Biochemist: The target is a SiaC family regulatory phosphoprotein domain-containing protein from Cytophagales: MKSLIITQEKYTPYISFNTDTNIFDIAGESYSEDAFVFYQALLKWLSDYLKVNQRPITLNFRLLYFNTSSSQAIFHILEMLEDYAERENVDVQVNWYAKPNDSSMMEDGLYYQDNFDALSFNMQAL

The starting binder is a nanobody: QVQLVESGGGLVQAGGSLRLSCAASGSVSSIFFVGWYRQAPGKQRDFLAVISRKGNGAYADSVKGRFTISRDNAKNTAYLQMNSLKVEDTAVYYCAAKLGYDWDKYYWGQGTQVTVSS

Backbone model:
């Protein structure tokens, strides 16, 4: 299955889900009012990929900002990855990058970490 | 209405340790996050550490490895263990609490003075 590459635009982040390495990156800012439309293609791609993949996955979040609708999409991504980790009994690493003094981004990462016990969720410094 | 009271501040020599407490009272049904901040004279308030409901913590670079945040949900109290204190750690220390995921309001304590002498 081909890697998912989406170039960064004004309101949407850079996406690089590399199927050769299983290293997935989401980077930049995510504040589109139509976040559902942007993330729907990513969620469909991920759903299809997780049906045919059995290897460990690493997902890196390098977001400087995201809005509430993006937060819902991120929650769905993590739900799919947690189900995958449990179903395939494989390690799924999630690295949440935040600037050292960005308390809001840290709080967001800790919220997701609290909700996804089967993921290896790591808080990382930018 | 939630009230936060910091305690444990004081005078300490460089290299020493202090443990700050942040006790919450009032309508404390669900404190989701507790954070520690500090403000030195003439400076902006700095973020230090935050702890989630399940006890997962994150730290500012300036205090990582020296400070440890913890909480006791049964007592509605959070703690900041401060080790290897430096003169530049001298400040008023504030705790802040956030109820639920909606981040539109923090409850703040009145602060406790920490003074580190060389």
């Amino acid at each position: 299955m081909k890697s998912l590459i989406i170039t960064q635009e004004k309101y949407t982040p850079y996406i690089s889900f590399n199927t050769d390495t299983n290293i997935f990156d989401i980077a930049g800012e995510s504040y589109s009012e139509d976040a559902f439309v942007f993330y729907q293609a990513l969620l469909k791609w991920l759903s299809d990929y997780l049906k045919v993949n059995q290897r460990p996955i690493t997902l890196n979040f390098r977001l400087l900002y995201f809005n509430t609708s993006s937060s819902q999409a991120i929650f769905h991504i993590l739900e799919m990855l947690e189900d995958y980790a449990e179903r395939e009994n494989v390690d799924v690493q999630v690295n949440w990058y935040a600037k050292p003094n960005d308390s809001s981004m840290m709080e967001d990462g800790l919220y997701y970490q609290d909700n996804f016990d089967a993921l290896s969720f790591n808080m990382q410094a930018l | 209405q939630v009230q936060l009271v910091e305690s444990g501040g004081g005078l300490v020599q460089a290299g020493g340790s202090l443990r700050l407490s942040c006790a919450a009272s009032g309508s404390v049904s669900s404190i989701f996050f507790v954070g520690w901040y500090r403000q030195a004279p003439g400076k902006q308030r700095d973020f230090l550490a935050v702890i989630s409901r399940k006890g997962n913590g994150a730290y500012a670079d300036s205090v990582k490895g020296r400070f440890t945040i913890s909480r006791d949900n049964a007592k509605n109290t959070a703690y900041l263990q401060m080790n290897s204190l430096k003169v530049e750690d001298t400040a008023v220390y504030y705790c802040a609490a956030k109820l639920g995921y909606d981040w539109d309001k923090y409850y703040w304590g009145q602060g406790t003075q920490v003074t580190v002498s060389s």

Structural biologist: Every structure and outcome here is computed by a prediction model rather than measured.

Biochemist: Numbering sequentially along each chain, the first mutation is p.Ser52Thr in the binder's CDR2. What does the serine do?

Structural biologist: It hydrogen-bonds to target Asp114. The variant ranks lower than the start, which remains the running best. The model cannot place it reliably. Threonine keeps the hydroxyl, so its extra methyl may crowd a tight spot.

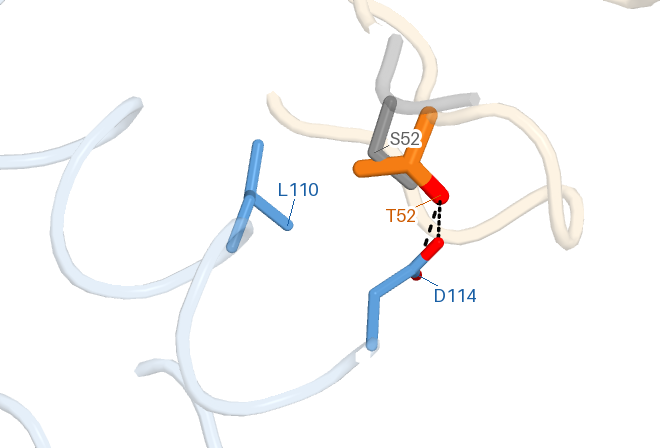
Binder p.Ser52Thr near target Leu110 and Asp114, with the old side chain gray, the new one orange and target residues blue. These views use one predicted model apiece and draw its polar contacts as dashes; the text goes by what most predictions agree on, which may be fewer bonds.

Biochemist: What about p.Val50Ile, p.Ser52Lys and p.Tyr106His together?

Structural biologist: Besides Ser52, these replace Val50, which grazes target Met106, Glu107 and Leu110, and CDR3's Tyr106, which hydrogen-bonds to target Glu107. The trio is predicted to diminish binding sharply and is dropped. No dependable complex emerges. Two hydrogen bonds are at risk, but their effects can't be separated.

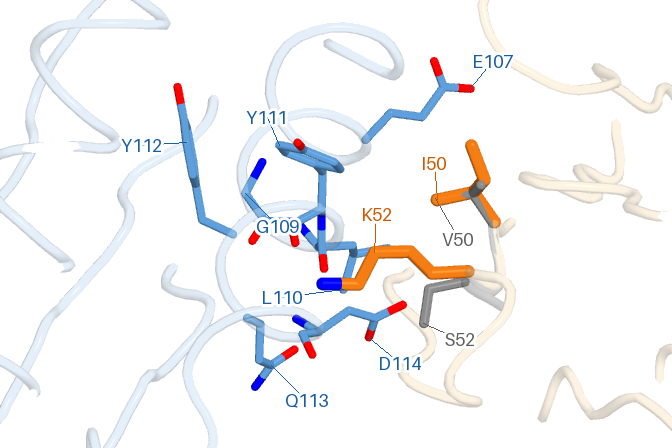
Binder p.Ser52Lys and p.Val50Ile overlaid on the earlier pose, near target Glu107, Leu110 and Asp114.

Biochemist: And p.Tyr106Arg alone, replacing that hydrogen-bond donor to target Glu107?

Structural biologist: It is predicted to boost binding greatly and becomes the running best. Binder Arg106 forms a salt bridge with Glu107, as binder Lys98 does in the starting design. A positive guanidinium group probably suits this carboxylate better than a neutral hydroxyl.

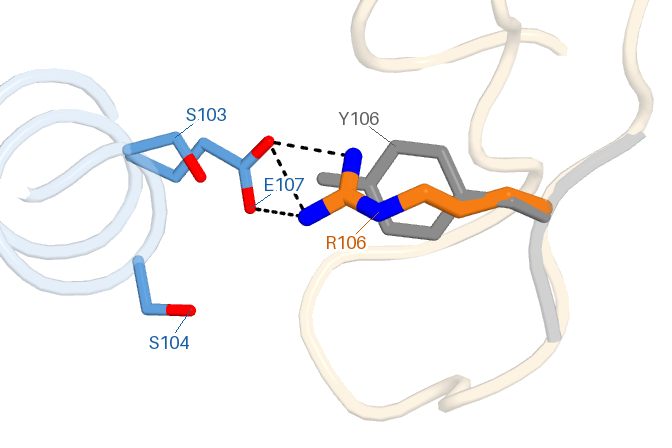
Binder p.Tyr106Arg with target Ser103, Ser104 and Glu107.

Biochemist: With Arg106 in place, how do p.Phe32Arg, p.Ser52Arg and p.Tyr101Phe fare?

Structural biologist: Phe32 in CDR1 rests against target Tyr111, and Ser52 bonds to target Asp114. Tyr101 in CDR3 touches target Tyr111 and Asp108, hydrogen-bonding to the latter. The variant ranks far lower and is discarded. Its placement is uncertain, but evidently adding positive charge near an acidic surface is not enough.

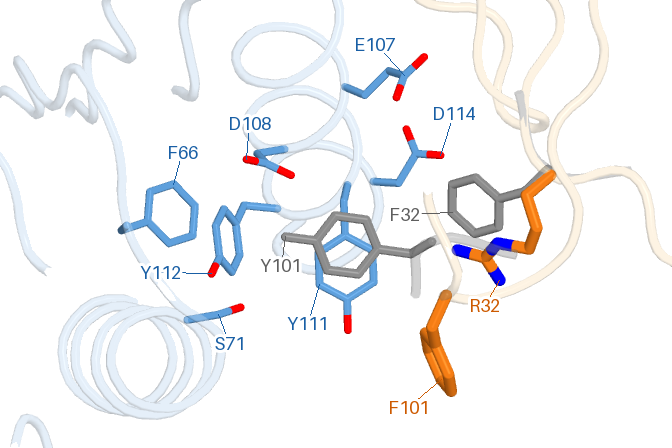
Binder p.Tyr101Phe and p.Phe32Arg overlaid on the earlier pose, near target Asp108, Tyr111 and Asp114.

Biochemist: What happens with p.Asn56Lys in CDR2?

Structural biologist: Asn56 lies against target Gln113 and hydrogen-bonds to Asp114. The lysine variant is predicted to bind much worse, so Asn56 stays. There is no trustworthy structure to inspect. Lysine could pair with aspartate in principle, but its long, flexible chain may not settle here.

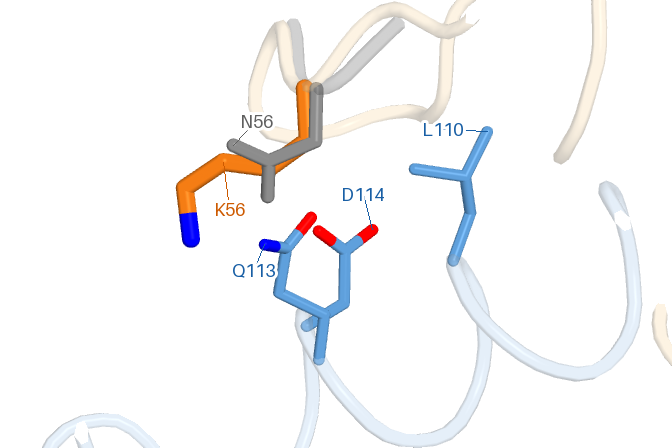
Binder p.Asn56Lys beside target Leu110, Gln113 and Asp114.

Biochemist: Next comes p.Ala58Pro. What does the alanine touch?

Structural biologist: It sits against target Met106. Proline ranks far lower and isn't kept. The model finds no convincing arrangement. Proline restricts the backbone and lacks an amide hydrogen, which could distort this end of CDR2.

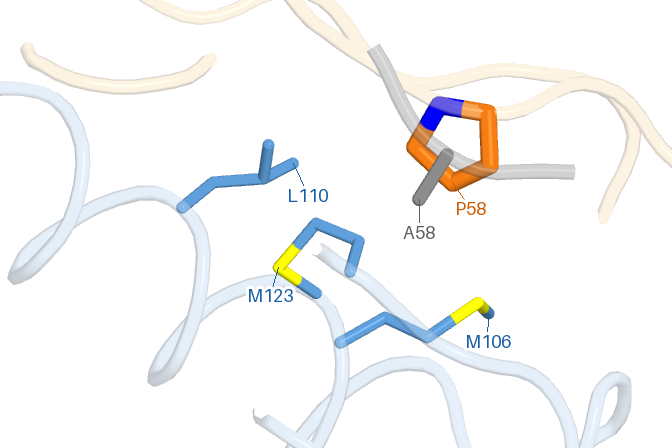
Binder p.Ala58Pro near target Met106, Leu110 and Met123.

Biochemist: And p.Ala58Asn with p.Arg53Gln?

Structural biologist: Ala58 has that Met106 contact, while Arg53 only brushes target Asp114. The pair is predicted to diminish binding greatly, leaving the running best unchanged. Gln53 remains marginal, Asn58 reaches target Met106 and Met123, and binder framework residue Phe47 loses touch with target Asn101. A polar amide may suit the methionines poorly, though removing a positive charge could also matter.

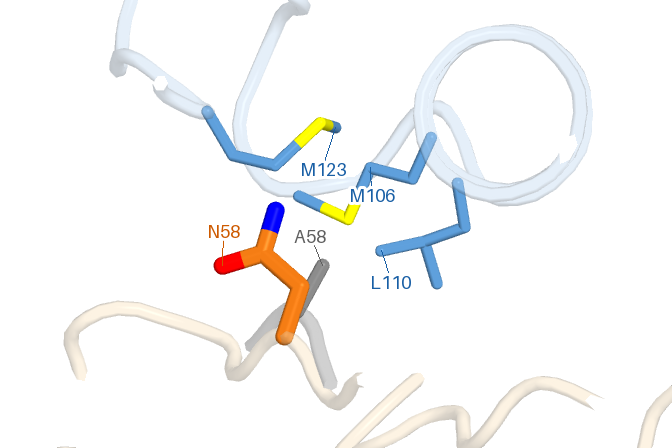
Binder p.Ala58Asn among target Met106, Leu110 and Met123.

Biochemist: How about p.Lys54Arg, p.Gly57Leu and p.Tyr101Phe?

Structural biologist: In CDR2, Lys54 makes backbone hydrogen bonds with target Asp114 and a salt bridge with Asp117, while Gly57 skims target Leu110. Tyr101 contacts target Asp108 and Tyr111. This set ranks far lower and is set aside. Arg54 keeps the lysine's contacts and Leu57 adds none. Phe101 has no lasting contact, the binder shifts, and its Phe47 leaves target Asn101. The missing hydroxyl may contribute, but it isn't tested alone.

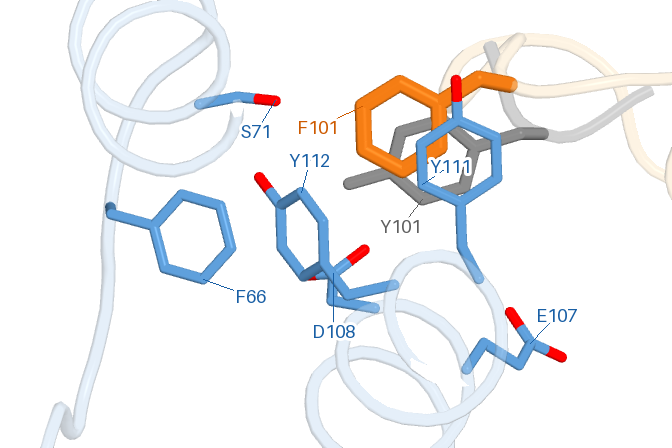
Binder p.Tyr101Phe near target Asp108, Tyr111 and Tyr112.

Biochemist: What do p.Phe32Tyr and p.Asn56Tyr do?

Structural biologist: Phe32 leans on target Tyr111, and Asn56 meets target Gln113 and hydrogen-bonds to Asp114. The double mutant is predicted to bind better and becomes the running best. Tyr32 keeps the Tyr111 contact and adds a hydrogen bond to Asp114, while Tyr56 lies across Gln113 and Asp114. Binder Phe33 and Trp103 meet target Tyr111 as binder Tyr101 loses its contacts, and binder Lys98 nestles against target Glu107. The pair may help by covering more helix surface while still supplying Asp114 with a donor.

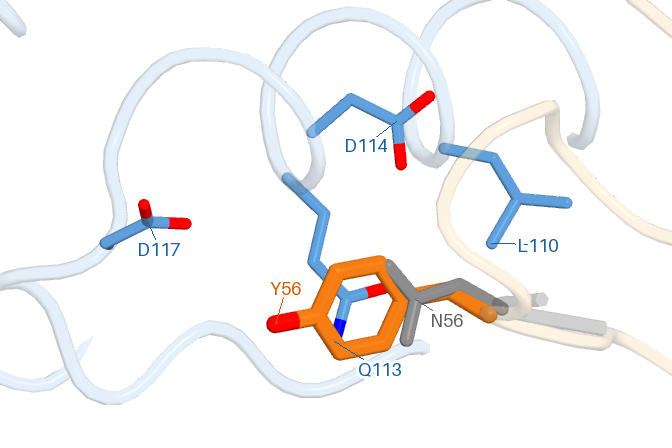
Binder p.Asn56Tyr with target Leu110, Gln113, Asp114 and Asp117.

Biochemist: From there, p.Tyr56Ser and p.Lys98Asn?

Structural biologist: Tyr56 covers target Gln113 and Asp114, and Lys98 in CDR3 forms a salt bridge with target Glu107. The result ranks far lower, so neither is retained. Ser56 hydrogen-bonds to Asp114 and Asn98 to Glu107. Binder Tyr37 gains contact with target Ser103, but binder Lys54 loses its bridge to target Asp117. The new hydrogen bonds probably can't replace the ring and the charge pairs.

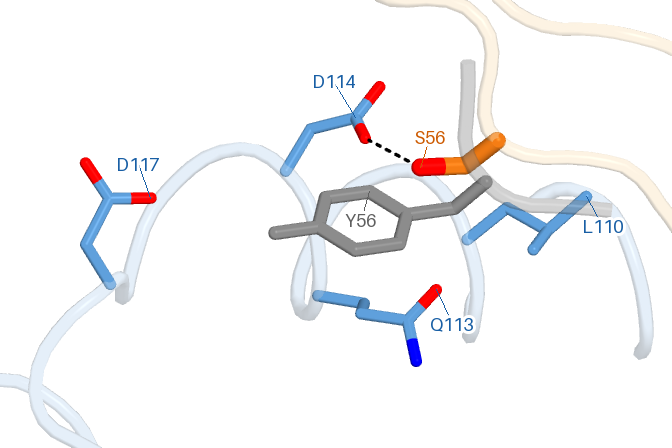
Binder p.Tyr56Ser near target Gln113, Asp114 and Asp117.

Biochemist: What about p.Tyr32His with p.Tyr56Thr?

Structural biologist: Tyr32 touches target Tyr111 and bonds to Asp114, and Tyr56 spans target Gln113 and Asp114. Replacing both is predicted to diminish binding steeply, and the tyrosines stay. The binder's position is unresolved. The shorter side chains may lack the necessary reach.

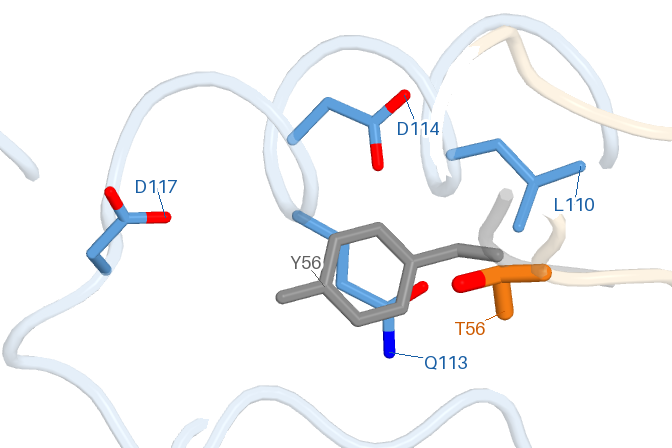
Binder p.Tyr56Thr beside target Leu110, Gln113 and Asp114.

Biochemist: And p.Ser52Gly, p.Tyr56Phe and p.Tyr59Leu, all in CDR2?

Structural biologist: Ser52 bonds to target Asp114, Tyr56 rests on Gln113 and Asp114, and Tyr59 just grazes target Met106. The variant ranks far lower and goes no further. No credible complex is predicted. Losing the serine hydroxyl is a plausible cause, though either tyrosine change could contribute.

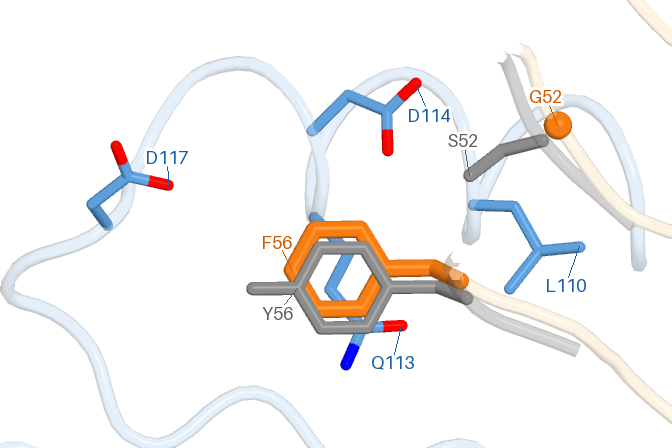
Binder p.Tyr56Phe and p.Ser52Gly overlaid on the earlier pose, near target Leu110, Gln113 and Asp114.

Biochemist: How do p.Phe33Tyr and p.Arg53Trp compare?

Structural biologist: Phe33 in CDR1 sits against target Glu107, Leu110 and Tyr111, whereas Arg53 hardly reaches target Asp114. The pair is predicted to bind worse and isn't adopted. Trp53 stays peripheral. Tyr33 hydrogen-bonds to the Glu107 backbone but gives up Leu110 and Tyr111. Binder Tyr101 replaces Trp103 against target Tyr111, and binder Tyr32 and Lys98 lose some close contact. The added hydroxyl may pull the ring off its nonpolar seat.

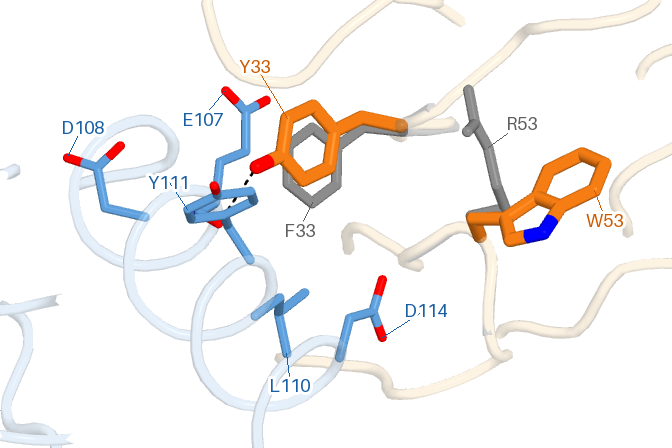
Binder p.Phe33Tyr and p.Arg53Trp with target Glu107, Leu110, Tyr111 and Asp114.

Biochemist: What does p.Ser52Val do, replacing the serine that bonds to target Asp114?

Structural biologist: It ranks far lower, so serine stays. Val52 touches Asp114 but cannot hydrogen-bond through its side chain. The binder shifts, its Phe33 leaving target Leu110 and Tyr111 and its Val50 leaving target Glu107. Taken with the threonine result, this suggests the site needs both a hydroxyl and very little bulk.

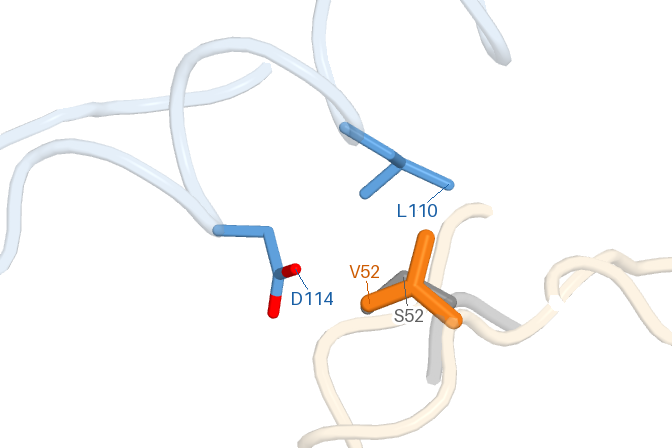
Binder p.Ser52Val near target Leu110 and Asp114.

Biochemist: Then p.Val28Thr, p.Lys54Gly and p.Asp104Ala?

Structural biologist: Val28 in CDR1 and Asp104 in CDR3 make no consistent target contact. Lys54 touches target Asp114, bonds to its backbone and forms a salt bridge with Asp117. The trio is predicted to boost binding and becomes the running best. Gly54 hydrogen-bonds to Asp114 through its own backbone, and Thr28 and Ala104 stay clear of the target. The salt bridge is gone, as is binder Phe33's contact with target Leu110, so contacts don't explain the gain. Glycine may ease the loop's turn, or removing Asp104 may reduce repulsion from the acidic target.

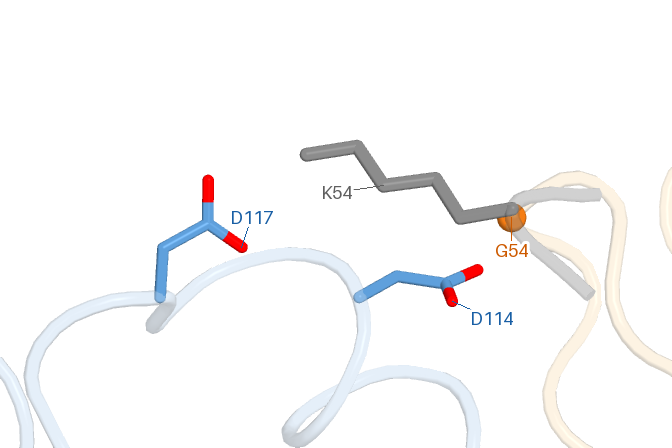
Binder p.Lys54Gly with target Asp114 and Asp117.

Biochemist: And p.Gly54Ile, where glycine makes that backbone bond to target Asp114?

Structural biologist: Isoleucine ranks lower, and glycine is kept. Ile54 touches Asp114 without the hydrogen bond, although binder Phe33 regains target Leu110. A branched, nonpolar side chain probably suits both this turn and the neighboring carboxylate poorly.

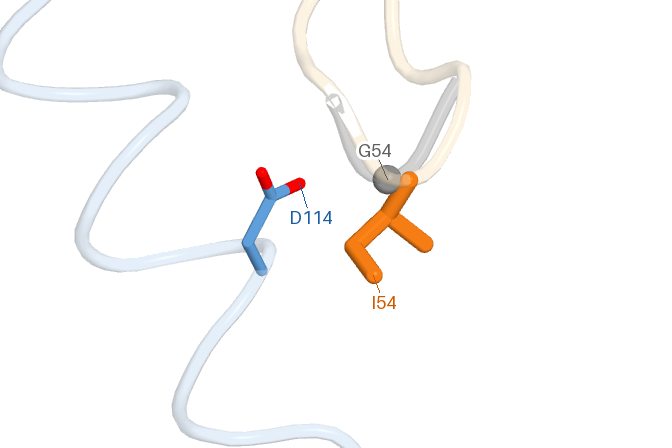
Binder p.Gly54Ile beside target Asp114.

Biochemist: What about p.Gly57Glu?

Structural biologist: Gly57 makes only glancing contact with target Leu110. The mutation is predicted to diminish binding and is left out. Glu57 is equally marginal, so the contacts offer no explanation. Added negative charge or lost backbone freedom could be responsible.

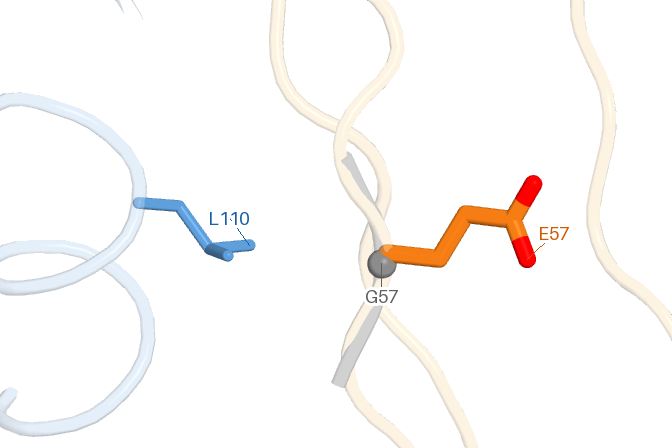
Binder p.Gly57Glu near target Leu110.

Biochemist: How do p.Val50Phe, p.Tyr59Phe and p.Arg106Pro fare?

Structural biologist: Val50 now rests against target Glu107, Tyr59 skims target Met106, and Arg106 forms its salt bridge with Glu107. The variant is predicted to bind far worse, and the running best stands. The model can't dock it with any certainty. Proline removes the charge favored earlier, and Phe50 may add crowding.

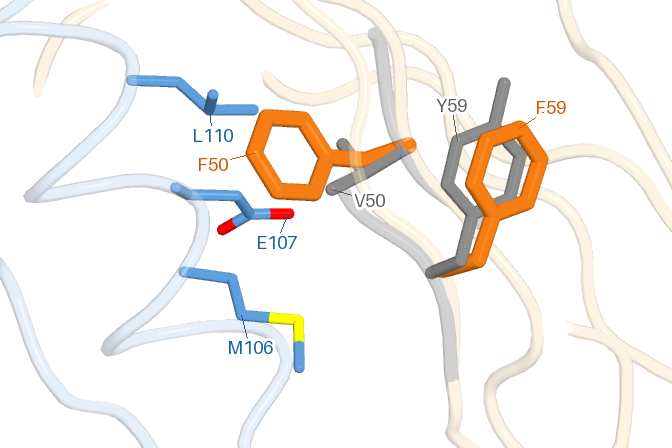
Binder p.Val50Phe and p.Tyr59Phe overlaid on the earlier pose, near target Met106, Glu107 and Leu110.

Biochemist: Which design is best overall?

Structural biologist: The one carrying p.Val28Thr, p.Phe32Tyr, p.Lys54Gly, p.Asn56Tyr, p.Asp104Ala and p.Tyr106Arg. It ranks far higher than the start, with a confidently predicted interface. Its sequence is: QVQLVESGGGLVQAGGSLRLSCAASGSTSSIYFVGWYRQAPGKQRDFLAVISRGGYGAYADSVKGRFTISRDNAKNTAYLQMNSLKVEDTAVYYCAAKLGYDWAKRYWGQGTQVTVSS

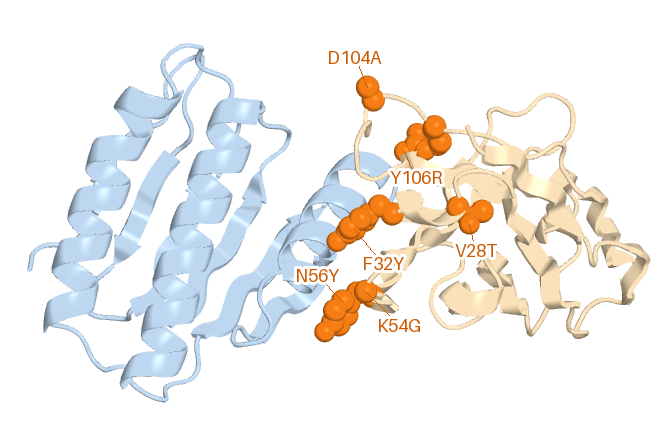
The whole final complex, with the target pale blue, the binder pale orange and side chains differing from the start as orange spheres.

Biochemist: So what does this target want from a binder?

Structural biologist: The predictions favor a binder that serves two acidic residues on a helical surface, Glu107 and Asp114, in different ways. Glu107 takes positive charges from binder Lys98 and Arg106, and that arginine is the only gain isolated to one mutation. Asp114 takes neutral hydrogen bonds from binder Ser52, Tyr32 and the Gly54 backbone. A salt bridge to target Asp117 appears dispensable.

Around these, the predictions favor aromatic cover: binder Tyr32 and Trp103 on target Tyr111, Phe33 against target Glu107, and Tyr56 over target Gln113 and Asp114. Small, nonpolar Val50 and Ala58 fit against the target's Glu107 and its Met106 and Leu110, respectively. The binder's framework contributes too, with Phe47 at target Ser103 and Met106, Tyr37 hydrogen-bonding to Ser103, and Asp61 at target Pro100.

The single mutations argue against threonine or valine at binder position 52, isoleucine at 54, lysine at 56, glutamate at 57 and proline at 58. The combinations suggest, less firmly, avoiding smaller side chains at 32 and 56, a hydroxyl at 33, and any loss of the positive charges facing target Glu107.